Side-chain replacements in an antibody Fv against a Pedobacter cold shock protein

An arginine projecting from a loop marks this site on the target, a CspA-family cold shock protein from Pedobacter. The structures and binding outcomes described here are computational estimates, and none has been measured.

Target sequence: MKRIGKIINLNYALGIGEISDRNDQEIFFDIADISGVAEPNCTVQFEIEMKLQGLRAIKVIPIDSSN

Starting Fv: VH: QVQLVQSGAEVKKPGASVKVSCKASGYNFTNLVIHWVRQAPGQRLEWMGDIVIVVGDTGYNQKFKGRVTITRDTSASTAYMELSSLRSEDTAVYYCARLLNNDNTSWGQGTLVTVSS VL: DIVMTQSPLSLPVTPGEPASISCRSRQSLLHSGGYTFLAWYLQKPGQSPQLLIYKASNRASGVPDRFSGSGSGTDFTLKISRVEAEDVGVYYCFQSVKWRPTFGGGTKLEIK

This is the structural model for those sequences.
Amino acid sequence: MKRIGKIINLNYALGIGEISDRNDQEIFFDIADISGVAEPNCTVQFEIEMKLQGLRAIKVIPIDSSN
Amino acid sequence: QVQLVQSGAEVKKPGASVKVSCKASGYNFTNLVIHWVRQAPGQRLEWMGDIVIVVGDTGYNQKFKGRVTITRDTSASTAYMELSSLRSEDTAVYYCARLLNNDNTSWGQGTLVTVSS
Amino acid sequence: DIVMTQSPLSLPVTPGEPASISCRSRQSLLHSGGYTFLAWYLQKPGQSPQLLIYKASNRASGVPDRFSGSGSGTDFTLKISRVEAEDVGVYYCFQSVKWRPTFGGGTKLEIK
Repeated sequence: MKRIGKIINLNYALGIGEISDRNDQEIFFDIADISGVAEPNCTVQFEIEMKLQGLRAIKVIPIDSSN
Repeated sequence: QVQLVQSGAEVKKPGASVKVSCKASGYNFTNLVIHWVRQAPGQRLEWMGDIVIVVGDTGYNQKFKGRVTITRDTSASTAYMELSSLRSEDTAVYYCARLLNNDNTSWGQGTLVTVSS
Repeated sequence: DIVMTQSPLSLPVTPGEPASISCRSRQSLLHSGGYTFLAWYLQKPGQSPQLLIYKASNRASGVPDRFSGSGSGTDFTLKISRVEAEDVGVYYCFQSVKWRPTFGGGTKLEIK
């Protein structure tokens, strides 16, 4: 199931990003799981997967990024 | 680059509905986020909602909740905004737009909707 | 919603003189990447809005260098170094930091 969010934080030192959805609910993702170039404030589509650390966003794909 | 061409002006009576189209060209339509913004005479620009084309996900301004519906037809590269239960205060120019904070921002030409009895 | 307040509401200017328009947000527009997602638009009479400035200070393509944007956080300024007759219209600031973008109330620039 595809979900939509915006990237609100990219921590390259830890390799962790954070996405906020339309309801301001937040989810972490591994920066390695993003397809293409990530920018702060970028709209993304993603899926949710339960991992040992809890819910994570995976298959993160930028939409309508700077072109 | 992206060009947004909207349907023509409309005159409606109170209580009716209007559906404005916005045809996009010059870019991959499915990779767009299309916004709808209106401007009543002499008033500020007012965001109504948006649609993420690839999945059809929509967000709406609460002010219009229940009256606005944003859709798309990917085979026609066209987004639509439908406003129902029209009132005289809905008289405005309605815009579709690609609202990026960069040089790729673009706006449709606007569609005047007049609501009068 | 992030409230955006512009001043002045009306700005009569003699051609050739400078103009300055203020925009204040109730919440910081600074993003974690160090960018400020604040834009300025000009809507000339009878036209769609046109982008002047993006990310607070970057001039859009084709915009004359007499236009400049500055500011960060909550306070932003659009300056026109020498106003020309073609600059008349309504200026709007615009934020896209949050899911629901918002516009300022507008500043109407007129030639006096």

HC and LC denote the binder's heavy and light chains, each numbered sequentially. Residues without either label belong to the target. Initially, Arg22 forms salt bridges with HC Asp50 and HC Asp57, Asp64 pairs with HC Arg98, and LC Trp99 lies across Ile4, Gly5, Lys6, Asp21 and Arg22.

Round 1 combines LC S96D and LC V97I in CDR-L3. LC Ser96 hydrogen-bonds through its backbone to Lys6 and Asn41, and LC Val97 to Asn41. In the model, the pair appears to improve binding. LC Asp96 keeps only the Asn41 bond and LC Ile97 grazes Asn41, so the contacts do not explain the gain. Both replacements are carried forward.

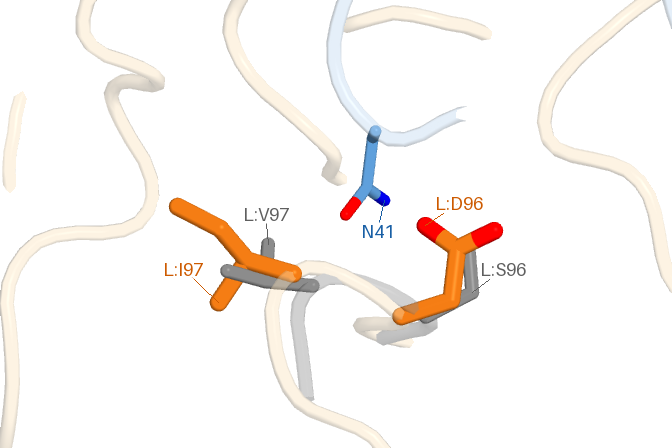
LC S96D and LC V97I near Asn41, with old side chains in gray, new ones in orange and target residues in blue. Throughout, dashed lines are the polar contacts of just the one model drawn; a bond that most other predictions lack is treated as absent in the text.

Round 2 tests HC L100G in CDR-H3, where the leucine rests against Asp64. The modelled variant binds about as favorably as the best design so far. Glycine makes no steady contact, suggesting that a hydrophobic side chain beside this carboxylate adds little. It is not kept.

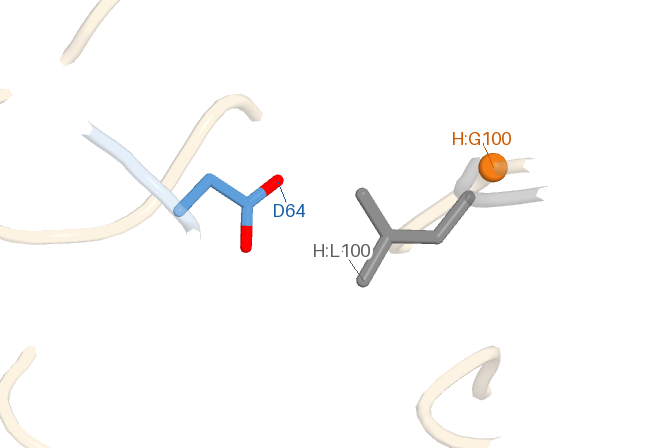
HC L100G near Asp64.

Round 3 pairs HC L100S, again beside Asp64, with LC I97F, where isoleucine grazes Asn41. In a word, the prediction is neutral. Both new residues only brush those same partners, while LC Lys98 gains backbone hydrogen bonds to Lys6 and Asn41. Neither position seems sensitive to size, and neither replacement is kept.

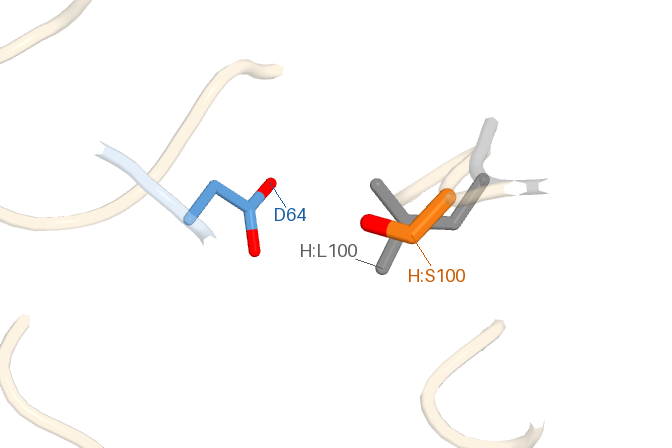
HC L100S near Asp64.

Round 4 introduces HC L32R, HC V52Y and HC V54H. HC Leu32 lightly touches Ile63 and Asp64, HC Val52 sits against Ile4 and Ile63, and HC Val54 against Ile63. The set amounts to a predicted loss for binding. HC Arg32 reaches Asn67 and HC Tyr52 adds a Thr43 hydrogen bond, but HC His54 leaves Ile63, and HC Asn31 loses a bond to Asp64. Larger polar residues may fit this hydrophobic patch poorly, and the set is dropped.

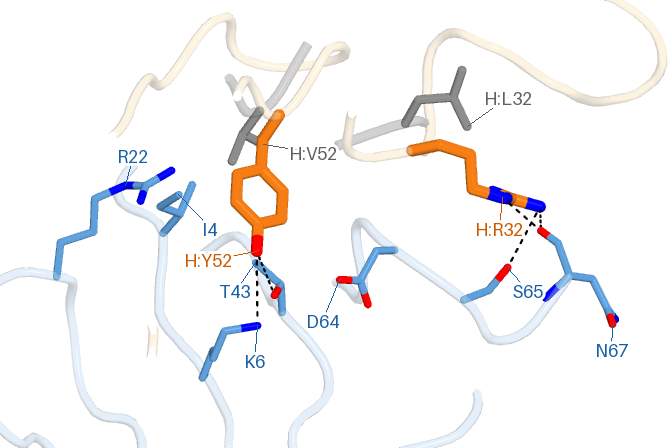
HC V52Y and HC L32R with Ile4, Arg22, Thr43, Asp64 and Asn67.

Round 5 combines HC V33I, HC D50P and LC G33E. HC Val33 bonds through its backbone to Asp64, HC Asp50 pairs with Arg22, and LC Gly33 skims Pro40. Predicted affinity falls sharply. HC Ile33 adds packing on Thr43, Ile63 and Asp64, and LC Glu33 meets Leu10 and Pro40, but HC Pro50 loses contact with the target. The missing salt bridge is a plausible cause, though not isolated. None is kept.

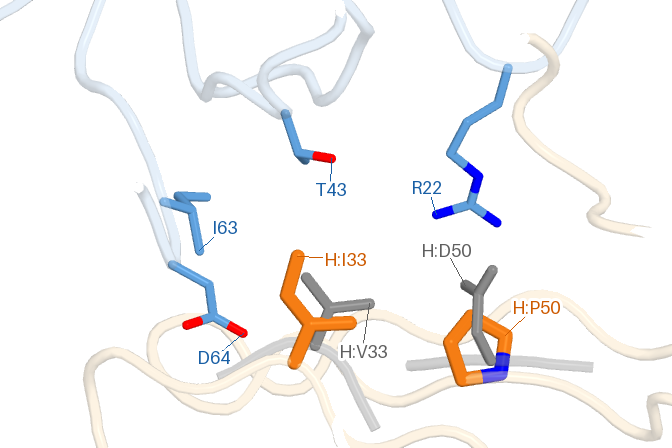
HC V33I and HC D50P with Arg22, Thr43, Ile63 and Asp64.

Round 6 joins HC V33I, at the backbone link to Asp64, with LC H31R in CDR-L1. The histidine bonds to the backbones of Ile7 and Asn41 and contacts Ile8, Pro40 and Asn41. In the model, binding appears no better or worse. HC Ile33 adds the same packing, LC Arg31 touches only Ile8, and LC Ser32 loses its bond to Ile8. Either the effects cancel or the histidine's bonds matter little. The pair is set aside.

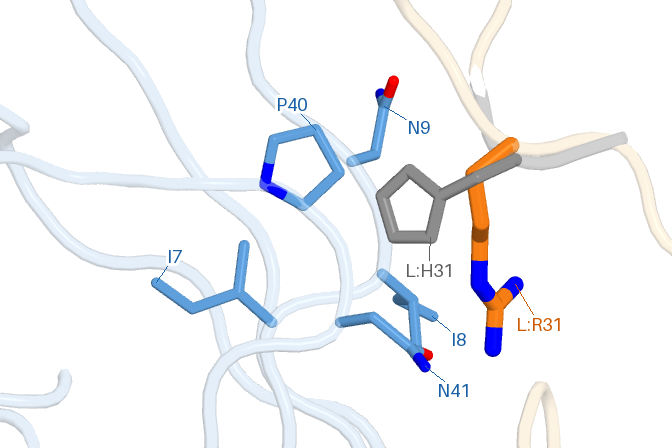
LC H31R with Ile7, Ile8, Pro40 and Asn41.

Round 7 makes HC R98Y, LC F37Y and LC W99K. HC Arg98 pairs with Asp64, LC Phe37 lies against Pro40 and Asn41, and LC Trp99 adds hydrogen bonds to the Ser20 and Asp21 backbones to its broad packing. The modelled variant binds far less favorably than the best design so far. No reliable bound arrangement emerges, so new contacts cannot be assigned. Removing both a salt bridge and the large indole ring is probably too costly, and the set is dropped.

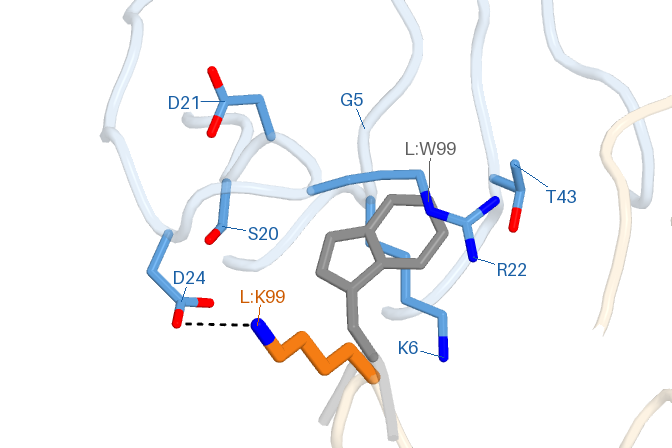
LC W99K with Gly5, Lys6, Ser20, Asp21 and Arg22.

Round 8 combines HC N31H, HC V54L and LC W99Q. HC Asn31 bonds twice to the Asp64 backbone, HC Val54 contacts Ile63, and LC Trp99 spans Ile4 to Lys6 and Ser20 to Arg22. In brief, the prediction is much worse. HC His31 keeps one bond and HC Leu54 only brushes Gln45. LC Gln99 bonds to Ser20 and Arg22 but leaves Ile4, Gly5 and Lys6. Like lysine, it lacks a broad flat face, a possible common cause of both losses. None is kept.

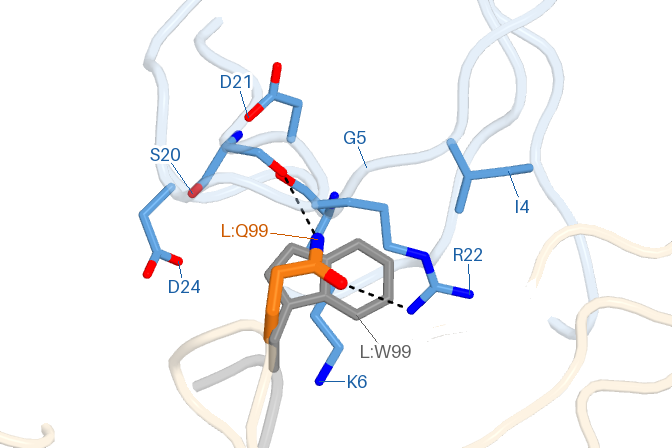
LC W99Q with Ile4, Gly5, Lys6, Ser20, Asp21 and Arg22.

Round 9 makes LC H31N, LC Y35L and LC D96S. LC His31 contacts Ile7, Ile8, Pro40 and Asn41, LC Tyr35 rests on Pro40, and LC Asp96 bonds to Asn41. The set amounts to a large predicted loss. LC Asn31 bonds only to the Ile8 backbone, LC Leu35 still meets Pro40, and LC Ser96 bonds to Lys6 instead of Asn41. A looser hold on Asn41 may contribute, although round 6 tolerates losing the histidine. The set is discarded.

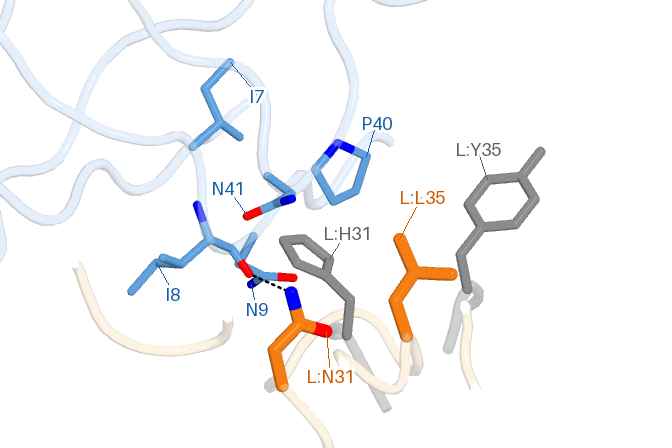
LC H31N and LC Y35L with Ile7, Ile8, Pro40 and Asn41.

Round 10 tests HC V33I alone, where valine's backbone bonds to Asp64. Predicted affinity stays about level. Isoleucine keeps that bond and packs against Thr43, Ile63 and Asp64 without evident benefit, so it is not kept. Its neutrality points to HC D50P or LC G33E as the source of the loss in round 5.

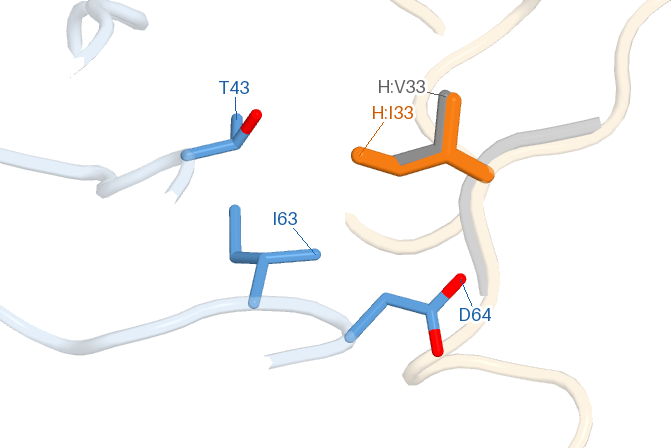
HC V33I with Thr43, Ile63 and Asp64.

Round 11 tests LC K98G in CDR-L3, where the lysine grazes Lys6. In the model, this appears to improve binding. LC Gly98 forms backbone hydrogen bonds to Lys6 and Asn41. Lysine makes these too in round 3, without a gain, so the benefit may come from glycine's backbone freedom or from removing a positive charge near Lys6. It is carried forward.

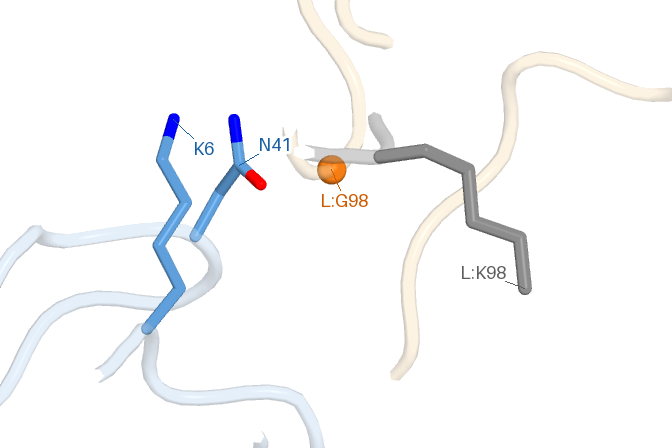
LC K98G with Lys6 and Asn41.

Round 12 combines HC L99K, HC L100G and LC H31L. HC Leu99 has no steady contact, HC Leu100 rests on Asp64, and LC His31 bonds to Ile7 and Asn41 while packing around Pro40. The modelled variant binds more favorably than the best design so far. LC Leu31 packs on Pro40 and Asn41, while HC Lys99 and HC Gly100 just reach Asp64. HC Asn101 gains a hydrogen bond to Glu39 and HC Asn104 gains two to Asp64, although HC Val33 loses its Asp64 bond and HC Val52 leaves Ile63. CDR-H3 may settle into a better polar fit, but no single replacement can be credited. All three are carried forward.

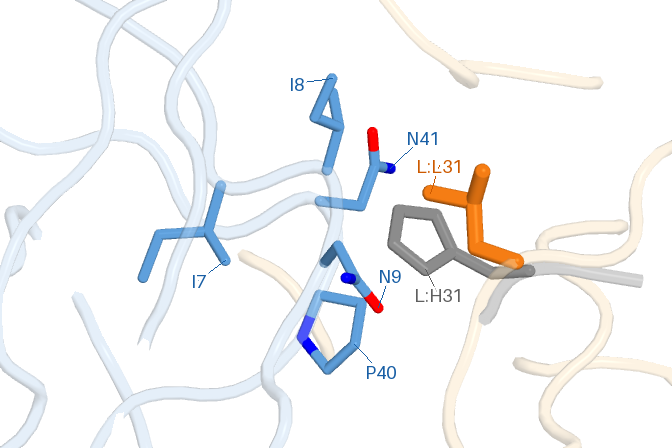
LC H31L with Ile7, Ile8, Pro40 and Asn41.

Round 13 pairs HC G100T, where glycine skims Asp64, with LC L31N, where leucine covers Pro40 and Asn41. In a word, the prediction is worse. HC Thr100 presses on Asp64, HC Asn104 loses both bonds to it, and LC Asn31 only brushes Ile8, Pro40 and Asn41. Threonine may crowd the loop, or asparagine may pack too weakly. Neither is kept.

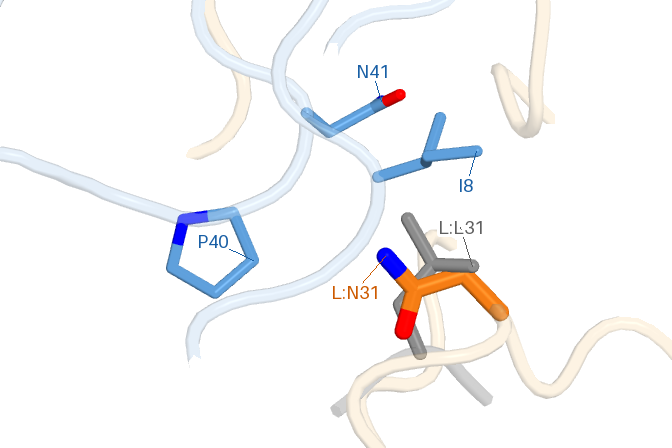
LC L31N with Ile8, Pro40 and Asn41.

Round 14 tests LC G33N in CDR-L1, where glycine now has no steady contact. The replacement is predicted to make little difference to binding. Asparagine reaches Pro40, but this contact is probably too peripheral to matter, and it is not kept.

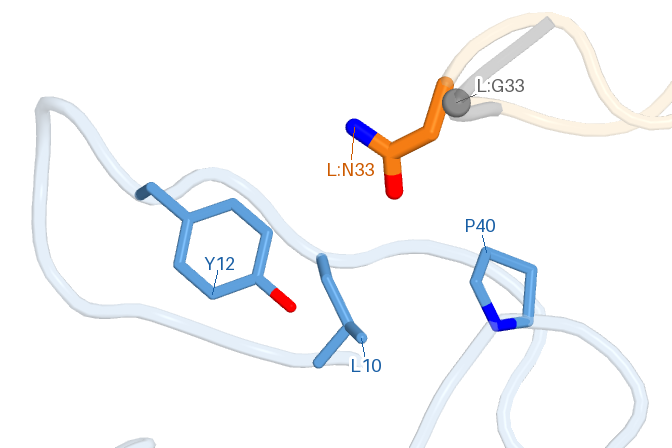
LC G33N with Leu10, Tyr12 and Pro40.

Round 15 makes HC D57N, LC D96V and LC I97L. HC Asp57 contacts Ile4 and forms a salt bridge with Arg22, LC Asp96 bonds through its backbone to Asn41, and LC Ile97 grazes Asn41. Predicted affinity falls. HC Asn57 offers Arg22 only a neutral hydrogen bond. The two LC positions keep their contacts, but LC Gly98 loses its Lys6 bond and HC Asn104 one bond to Asp64. Losing either aspartate could be responsible, and the set is dropped.

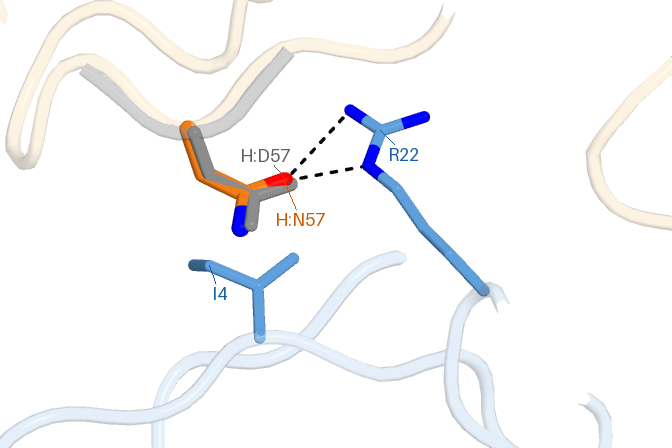
HC D57N with Ile4 and Arg22.

The best design overall comes from round 12 and carries HC L99K, HC L100G, LC H31L, LC S96D, LC V97I and LC K98G. It is predicted to bind far better than the starting Fv, with a confidently modelled interface.

Final Fv: VH: QVQLVQSGAEVKKPGASVKVSCKASGYNFTNLVIHWVRQAPGQRLEWMGDIVIVVGDTGYNQKFKGRVTITRDTSASTAYMELSSLRSEDTAVYYCARKGNNDNTSWGQGTLVTVSS VL: DIVMTQSPLSLPVTPGEPASISCRSRQSLLLSGGYTFLAWYLQKPGQSPQLLIYKASNRASGVPDRFSGSGSGTDFTLKISRVEAEDVGVYYCFQDIGWRPTFGGGTKLEIK

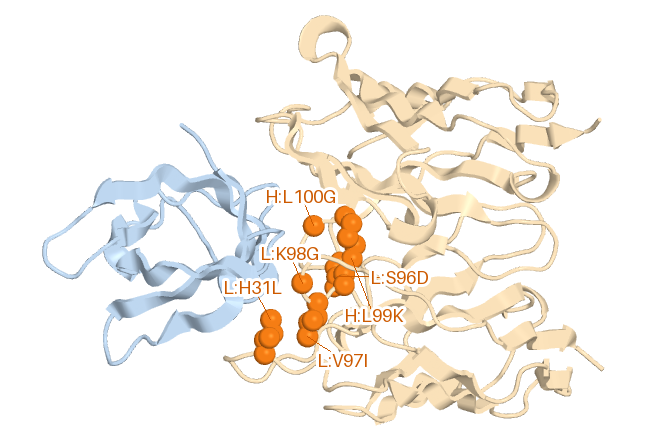
The final complex, with the target in pale blue, the binder in pale orange and side chains that differ from the start as orange spheres.

The predictions favor acidic side chains at HC 50 and HC 57 around Arg22, tryptophan at LC 99 across Ile4 to Lys6, and compact hydrophobic residues at HC 52 and HC 55 on Ile4. Asp64 is held by HC Arg98, HC Asn31 and HC Asn104, and Glu39 by HC Asn101 and LC Lys55. Pro40 and Asn41 suit nonpolar cover from LC Leu31 and LC Phe37, with backbone bonds to Asn41 from LC Asp96 and LC Gly98. That glycine is the only replacement with a predicted gain on its own. The predictions argue against removing the salt bridges, replacing the tryptophan with a flexible polar residue, placing asparagine at LC 31 or enlarging the residues facing Ile63 at HC 52 and HC 54, though each is tested only in combination. Extra packing from HC 33 or LC 33 brings no predicted benefit.